An exposed valine, met by two binder side chains at once, was the most distinctive residue of the largely helical site on FAM136A from Brachionus, the target of this 92-residue minibinder. All structures and effects on binding described here were estimates from a computer model, and none was measured.

Target sequence: MENFANKVQEEIDSIDREYLRKIQGNMFRCNANCCDNPNISQTDLERCLETCSHPAVKAQQFMNQQMQEIQDRVQRCLMSCADEIKDKAMFNKAEDLVNSAEMKKCSAKCEDEMLKILPNYTKKMREWLSKGNNL

Starting binder sequence: MKEIAKELLEVLSSKKISDDEFKKKLYKLLSRVEDMIENSDNMSEIEKKAAQKLADILLLLLIQIEQGYSPRNKSIIDKIKKAVRDILKEIN

Backbone model:
Amino acid sequence: MENFANKVQEEIDSIDREYLRKIQGNMFRCNANCCDNPNISQTDLERCLETCSHPAVKAQQFMNQQMQEIQDRVQRCLMSCADEIKDKAMFNKAEDLVNSAEMKKCSAKCEDEMLKILPNYTKKMREWLSKGNNL
Amino acid sequence: MKEIAKELLEVLSSKKISDDEFKKKLYKLLSRVEDMIENSDNMSEIEKKAAQKLADILLLLLIQIEQGYSPRNKSIIDKIKKAVRDILKEIN
């Protein structure tokens, strides 16, 4: 799973530079404009700042959801490995199962499968962020 | 069973323990849950199901650690804590 984790990090860094960081920069400039207005009440300022945050909050929520879906698929694959190995009744202790050659082989298969589907997630991320995050 | 779940939440919240201590505590907790499941004659169906869920959480976490994935990322830890808290609610 180390190669998959590294690839995910590379894609997230790319998406951050391409989309997310720009959204955050826009939020900070919007915040500064709110603060520069001397004619609004403290309550109106809070509302102004909240409105500035909406695009960044939505983008982060979408990204978190995609990352959770990826993590859920990894976890299902790894647990399926463990269940198959348990069904064979090969190990009495969980530590022996976790460190087994069978578990290492199955985990490597999980990594290969996850690497194949990762582009589907990153494509969806870029498409969502390019459309202005209303989907 | 509640005691093991609360200890897991405490371990997951700890910032002072090393990764090696974290792993050792998780294996100890998993062993305790497995012993409870094996000796489950006095457990209700709700408790048995909760114990199995807790064992699955611990097993999955340890598999990821032994494969080089670090689960101490805040979002991962927060998700696991929520799952453990949900288990505690089910047995109350």

That valine, target Val98, lay against Ile63 and Glu66 of the binder's third helix. The same helix placed Asp56, Leu60 and Gln67 against target Met79, Leu78 and Ser107, respectively. Each design made replacements in the binder and was compared with the best design so far.

With glutamate in place of Gln64, predicted binding was essentially unaffected. Both side chains, on the third helix, only grazed target Gln75 and Leu78, so the new charge apparently had little to act on. The starting design was retained.

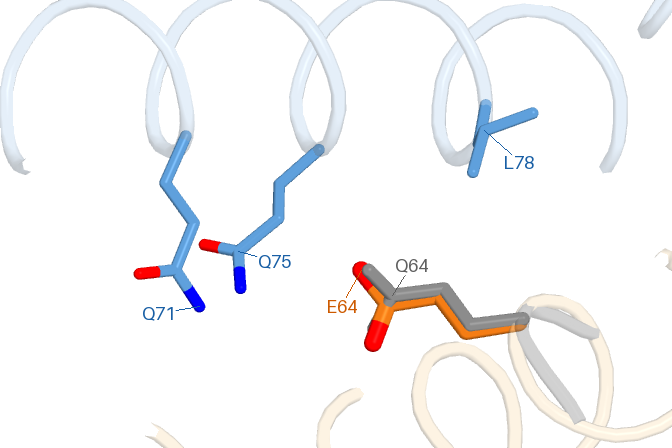
Glutamate in place of Gln64 near target Gln71, Gln75 and Leu78, with the old side chain gray, the new one orange and target residues blue. In every panel, a dashed line is a polar contact in that particular model; the text goes by what most predictions agree on, which may be fewer bonds.

As a result of glutamate in place of Asp56, phenylalanine in place of Leu60 and aspartate in place of Glu66, predicted affinity decreased. The two acids kept their target partners, but Phe60 met target Met79 instead of Leu78, and binder Gln67 left target Ser107. The ring may have fitted poorly, although its effect was not isolated.

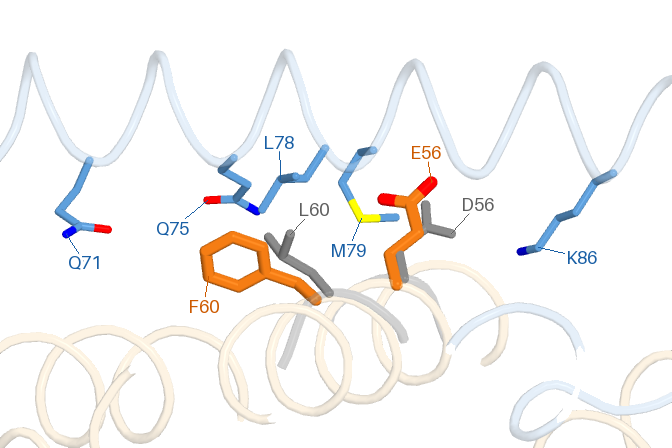
Phenylalanine in place of Leu60 and glutamate in place of Asp56, with target Gln75, Leu78 and Met79.

Once arginine was introduced in place of Leu30, and methionine in place of both Glu34 and Glu66, the modelled interaction weakened greatly. The binder could no longer be placed reliably. Leu30, on the second helix, had rested against target Ala94, a nonpolar partner ill suited to arginine, but any of the replacements could have been responsible.

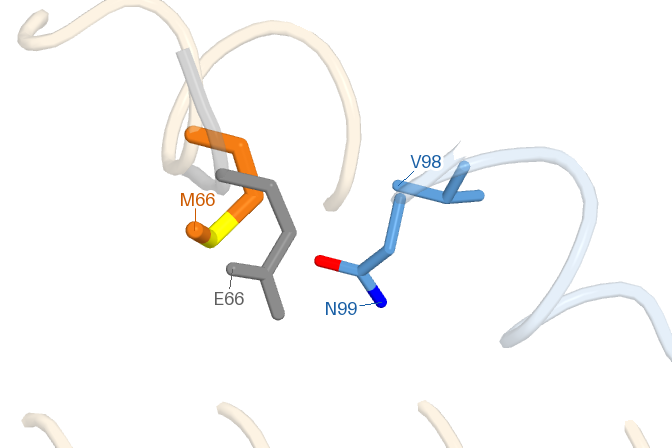
Methionine in place of Glu66, overlaid on the earlier design's pose beside target Val98 and Asn99.

Tyrosine in place of Ser75 raised predicted affinity. The serine, on the fourth helix, had made no consistent contact, whereas the ring reached target Asn64 and Met67, probably burying surface that a small side chain could not. Binder Tyr69 also gained contact with target Phe4, and binder Gln67 a hydrogen bond to target Ser107. This became the best design so far.

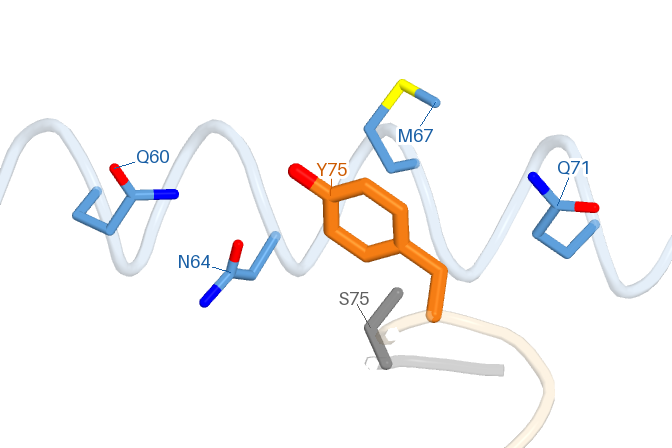
Tyrosine in place of Ser75, with target Asn64, Met67 and Gln71.

Glycine in place of Gln67, with arginine in place of Lys79, was a predicted loss for binding. Arg79 preserved the salt bridge to target Asp72 and added a hydrogen bond to target Gln75. Glycine kept a backbone hydrogen bond with target Met1 but had no side chain to engage target Ser107, making it the likelier, though unproven, cause.

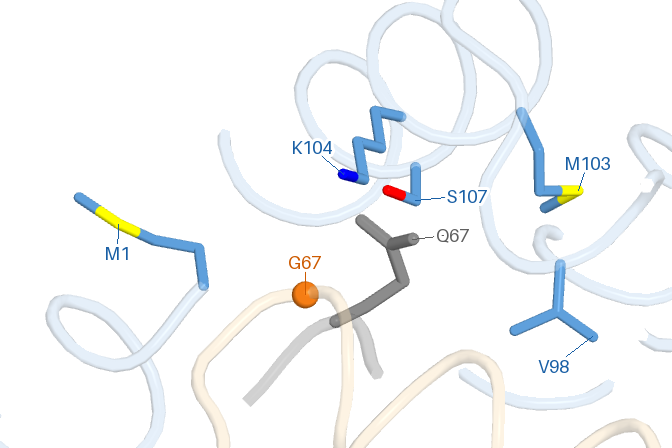
Glycine in place of Gln67, with target Met1, Lys104 and Ser107.

Once isoleucine stood in place of Leu26 and lysine in place of Glu66, the design became a weaker binder in the model. Position 26 had no stable target contact either way. Lys66 stayed against target Val98 and hydrogen-bonded to target Asn99, but binder Tyr27 lost its own bond to Asn99, and binder Leu62 and Ile63 left Val98. The charge reversal may have unsettled this patch.

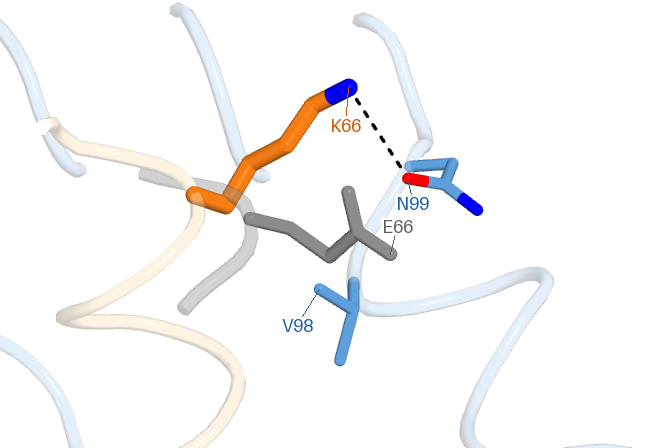
Lysine in place of Glu66, with target Val98 and Asn99.

With phenylalanine in place of Tyr27 and glutamate in place of Gln64, predicted binding was far worse. Phe27, on the second helix, lay against target Glu95 and Val98 but lacked the hydroxyl for a hydrogen bond to target Asn99. Glu64 remained at the margin. The missing bond was a plausible cause, but the replacements were made together.

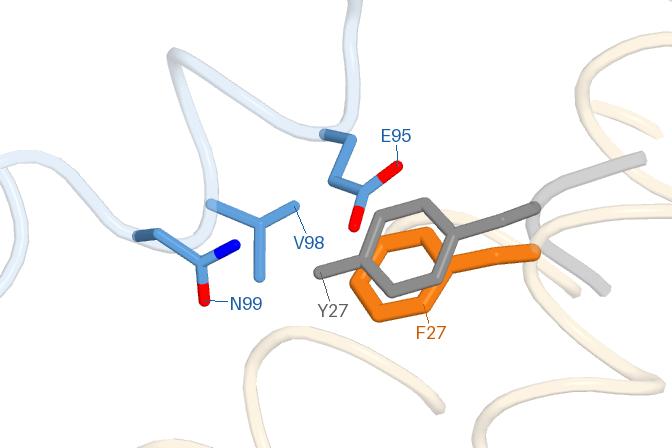
Phenylalanine in place of Tyr27, with target Glu95, Val98 and Asn99.

As a result of glutamate in place of Gln64 alone, now in the design carrying Tyr75, predicted affinity decreased. Glu64 hydrogen-bonded to target Gln75 and pressed against target Leu78, while binder Tyr69 left target Ala5. These contacts did not clearly explain why a previously neutral replacement was now costly. The drop was smaller than in the preceding design, suggesting that Phe27 had added to that loss.

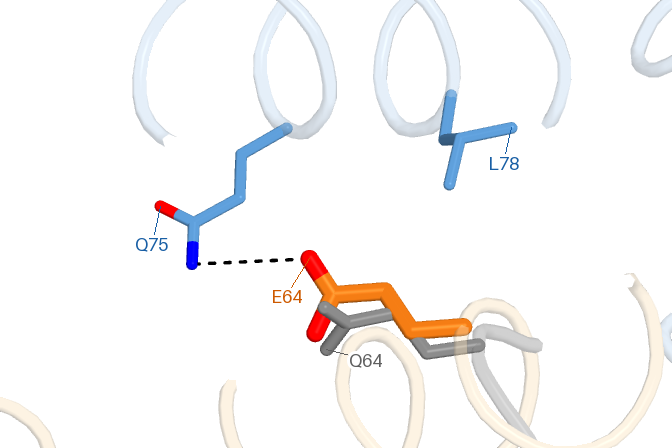
Glutamate in place of Gln64, with target Gln75 and Leu78.

Once tryptophan was introduced in place of Glu66, the modelled interaction weakened greatly. The contact with target Val98 gave way to a complex with no dependable arrangement. Bulk may have mattered, but designs with smaller replacements here had also fared worse, hinting at a preference for glutamate's particular length and charge.

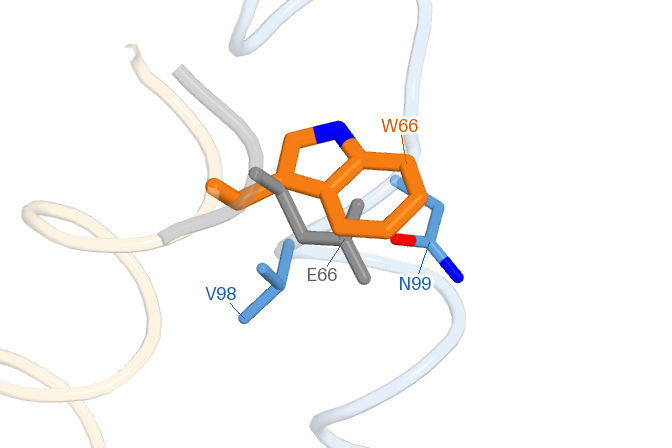
Tryptophan in place of Glu66, with target Val98 and Asn99.

Methionine in place of Leu62, with glutamine in place of Glu66, sharply lowered predicted affinity. Both still touched target Val98, but binder Tyr27 lost its hydrogen bond to target Asn99, and binder Gln67 and Tyr69 parted from target Met1. Glutamine retains glutamate's shape, so the charge may have mattered, although Met62 could equally have been responsible.

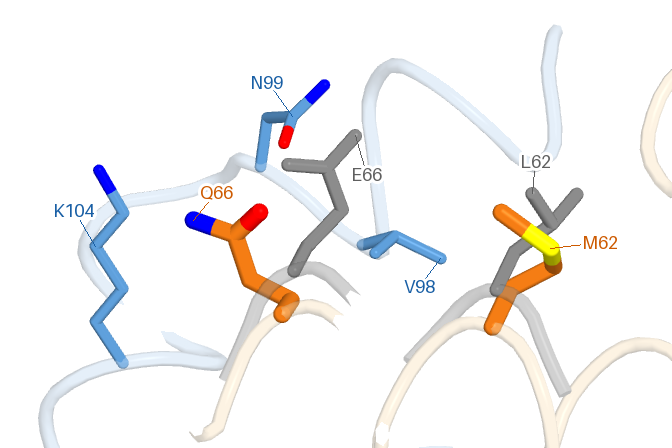
Glutamine in place of Glu66 and methionine in place of Leu62, with target Val98, Asn99 and Lys104.

Tyrosine in place of Leu60 was a predicted loss for binding. The ring kept contact with target Gln75 and added target Leu78, but binder Gln67 lost its hydrogen bonds to target Met1 and Ser107. As in the design with phenylalanine here, a larger side chain may have shifted the third helix and loosened its far end.

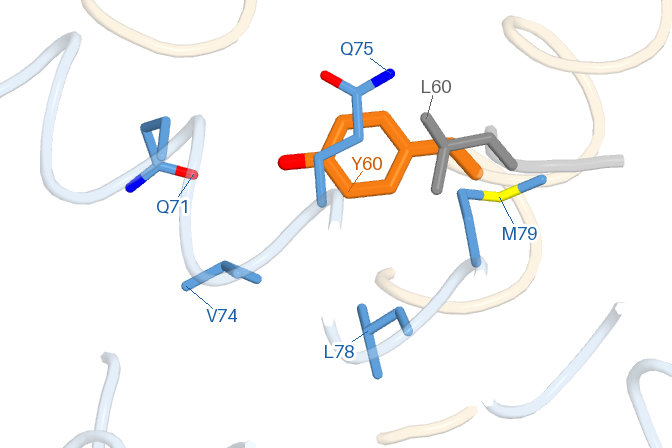
Tyrosine in place of Leu60, with target Gln75, Leu78 and Met79.

Once threonine stood in place of Glu34 and asparagine in place of Tyr69, the design became a weaker binder in the model. Position 34 lost only a glancing contact with target Ala94. Tyr69, in the loop after the third helix, had touched target Met1, Phe4, Ala5, Gln71 and Val74, whereas asparagine met only Ala5, hydrogen-bonding to its backbone. The lost coverage may have been costly because little else made up for it.

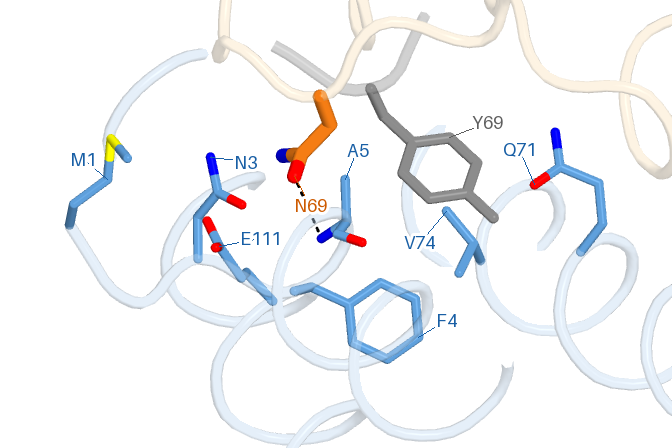
Asparagine in place of Tyr69, with target Met1, Phe4, Ala5, Gln71 and Val74.

With glutamine in place of Tyr75, predicted binding was worse. Contact with target Asn64 and Met67 disappeared, as did the hydrogen bonds from binder Gln67 to target Met1 and Ser107. Neither serine nor glutamine engaged the target from here, which suggested that the broad aromatic surface was needed.

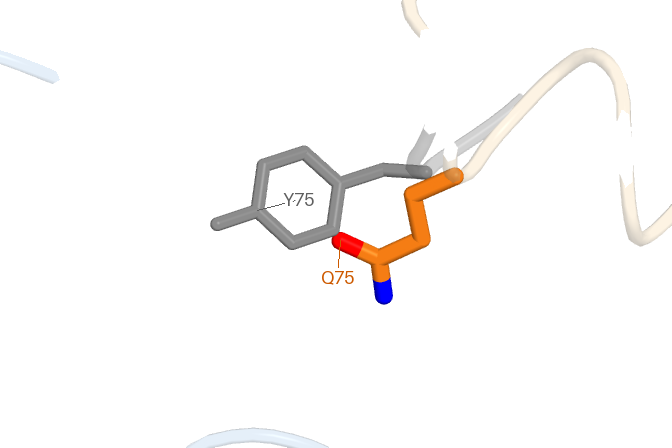
Glutamine in place of Tyr75, with the previous binder overlaid on the new pose and no target residue near enough to draw.

As a result of asparagine in place of Glu38, alanine in place of Tyr69 and tyrosine in place of Lys79, predicted affinity increased. Position 38 stayed clear of the target, and Ala69 only brushed its N-terminus. Tyr79, on the fourth helix, exchanged the salt bridge to target Asp72 for a hydrogen bond and spread across target Gln68, Gln71 and Gln75. That wider contact may have offset the loss of Tyr69, though no replacement was isolated. All three were carried forward.

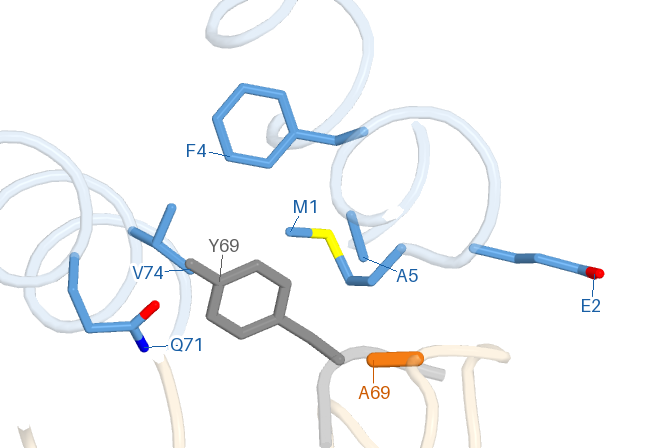
Alanine in place of Tyr69, with target Met1, Glu2, Phe4 and Ala5.

Once valine was introduced in place of Asn73 and glutamine in place of Tyr79, the modelled interaction strengthened. The loop asparagine had only skimmed target Ala5, whereas valine nestled against it and target Gln9, plausibly a better nonpolar fit. Gln79 gave up target Asp72 and Gln75 but hydrogen-bonded to the backbone of target Met67. Binder Glu66 and Gln67 also gained hydrogen bonds to target Lys104. The two contributions could not be separated, and both replacements were kept.

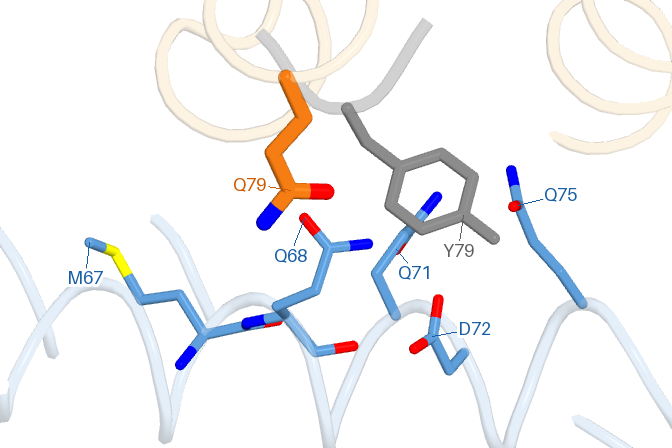
Glutamine in place of Tyr79, with target Met67, Gln68, Gln71 and Asp72.

Arginine in place of Lys74 left predicted affinity about the same. This fourth-helix position bonded to target Gln9 through its backbone, which either side chain would presumably allow. The replacement was not kept.

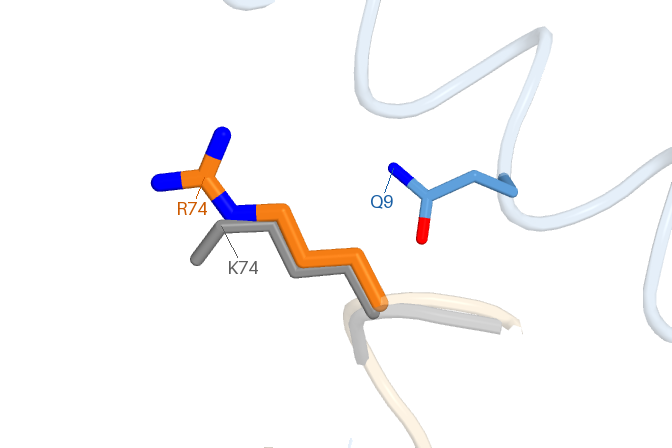
Arginine in place of Lys74, with target Gln9.

The best design overall carried Asn38, Ala69, Val73, Tyr75 and Gln79. It was predicted to bind far better than the starting design, with a confidently modelled interface.

Final binder sequence: MKEIAKELLEVLSSKKISDDEFKKKLYKLLSRVEDMINNSDNMSEIEKKAAQKLADILLLLLIQIEQGASPRVKYIIDQIKKAVRDILKEIN

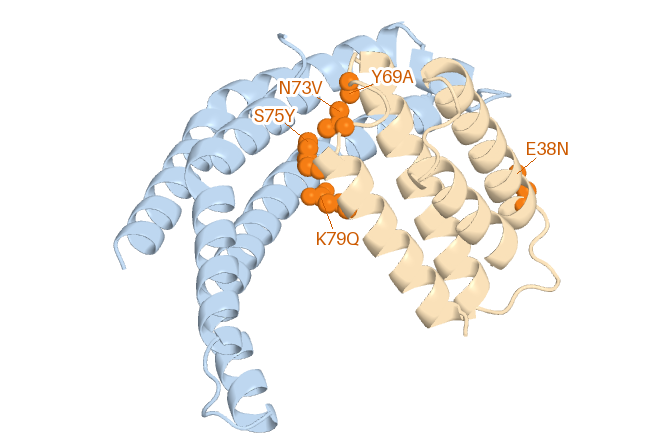
The final complex, with the target pale blue, the binder pale orange and the side chains that differ from the start as orange spheres.

Overall, the predictions favored aliphatic side chains at binder positions 60 and 63, covering target Leu78, Met79, Val98 and Met103, flanked by binder Tyr27 and Leu30 against target Glu95 and Ala94. They favored glutamate at binder position 66 beside target Val98, and glutamine at 64 and 67 for hydrogen bonds to target Gln71 and Ser107. The clearest single gain was tyrosine at binder position 75, which finally lay among target Ala5, Val8, Gln9, Ile12, Met67 and Gln71. A small nonpolar residue at binder position 73 and a neutral hydrogen-bonding one at 79 were favored as a pair, while the ring at 69 was dispensable in a suitable context. The predictions argued against aromatic residues at 60, an acid at 64, and giving up Tyr27, Gln67 or Tyr75. Every design that replaced Glu66 fared worse, although only tryptophan was tried there alone.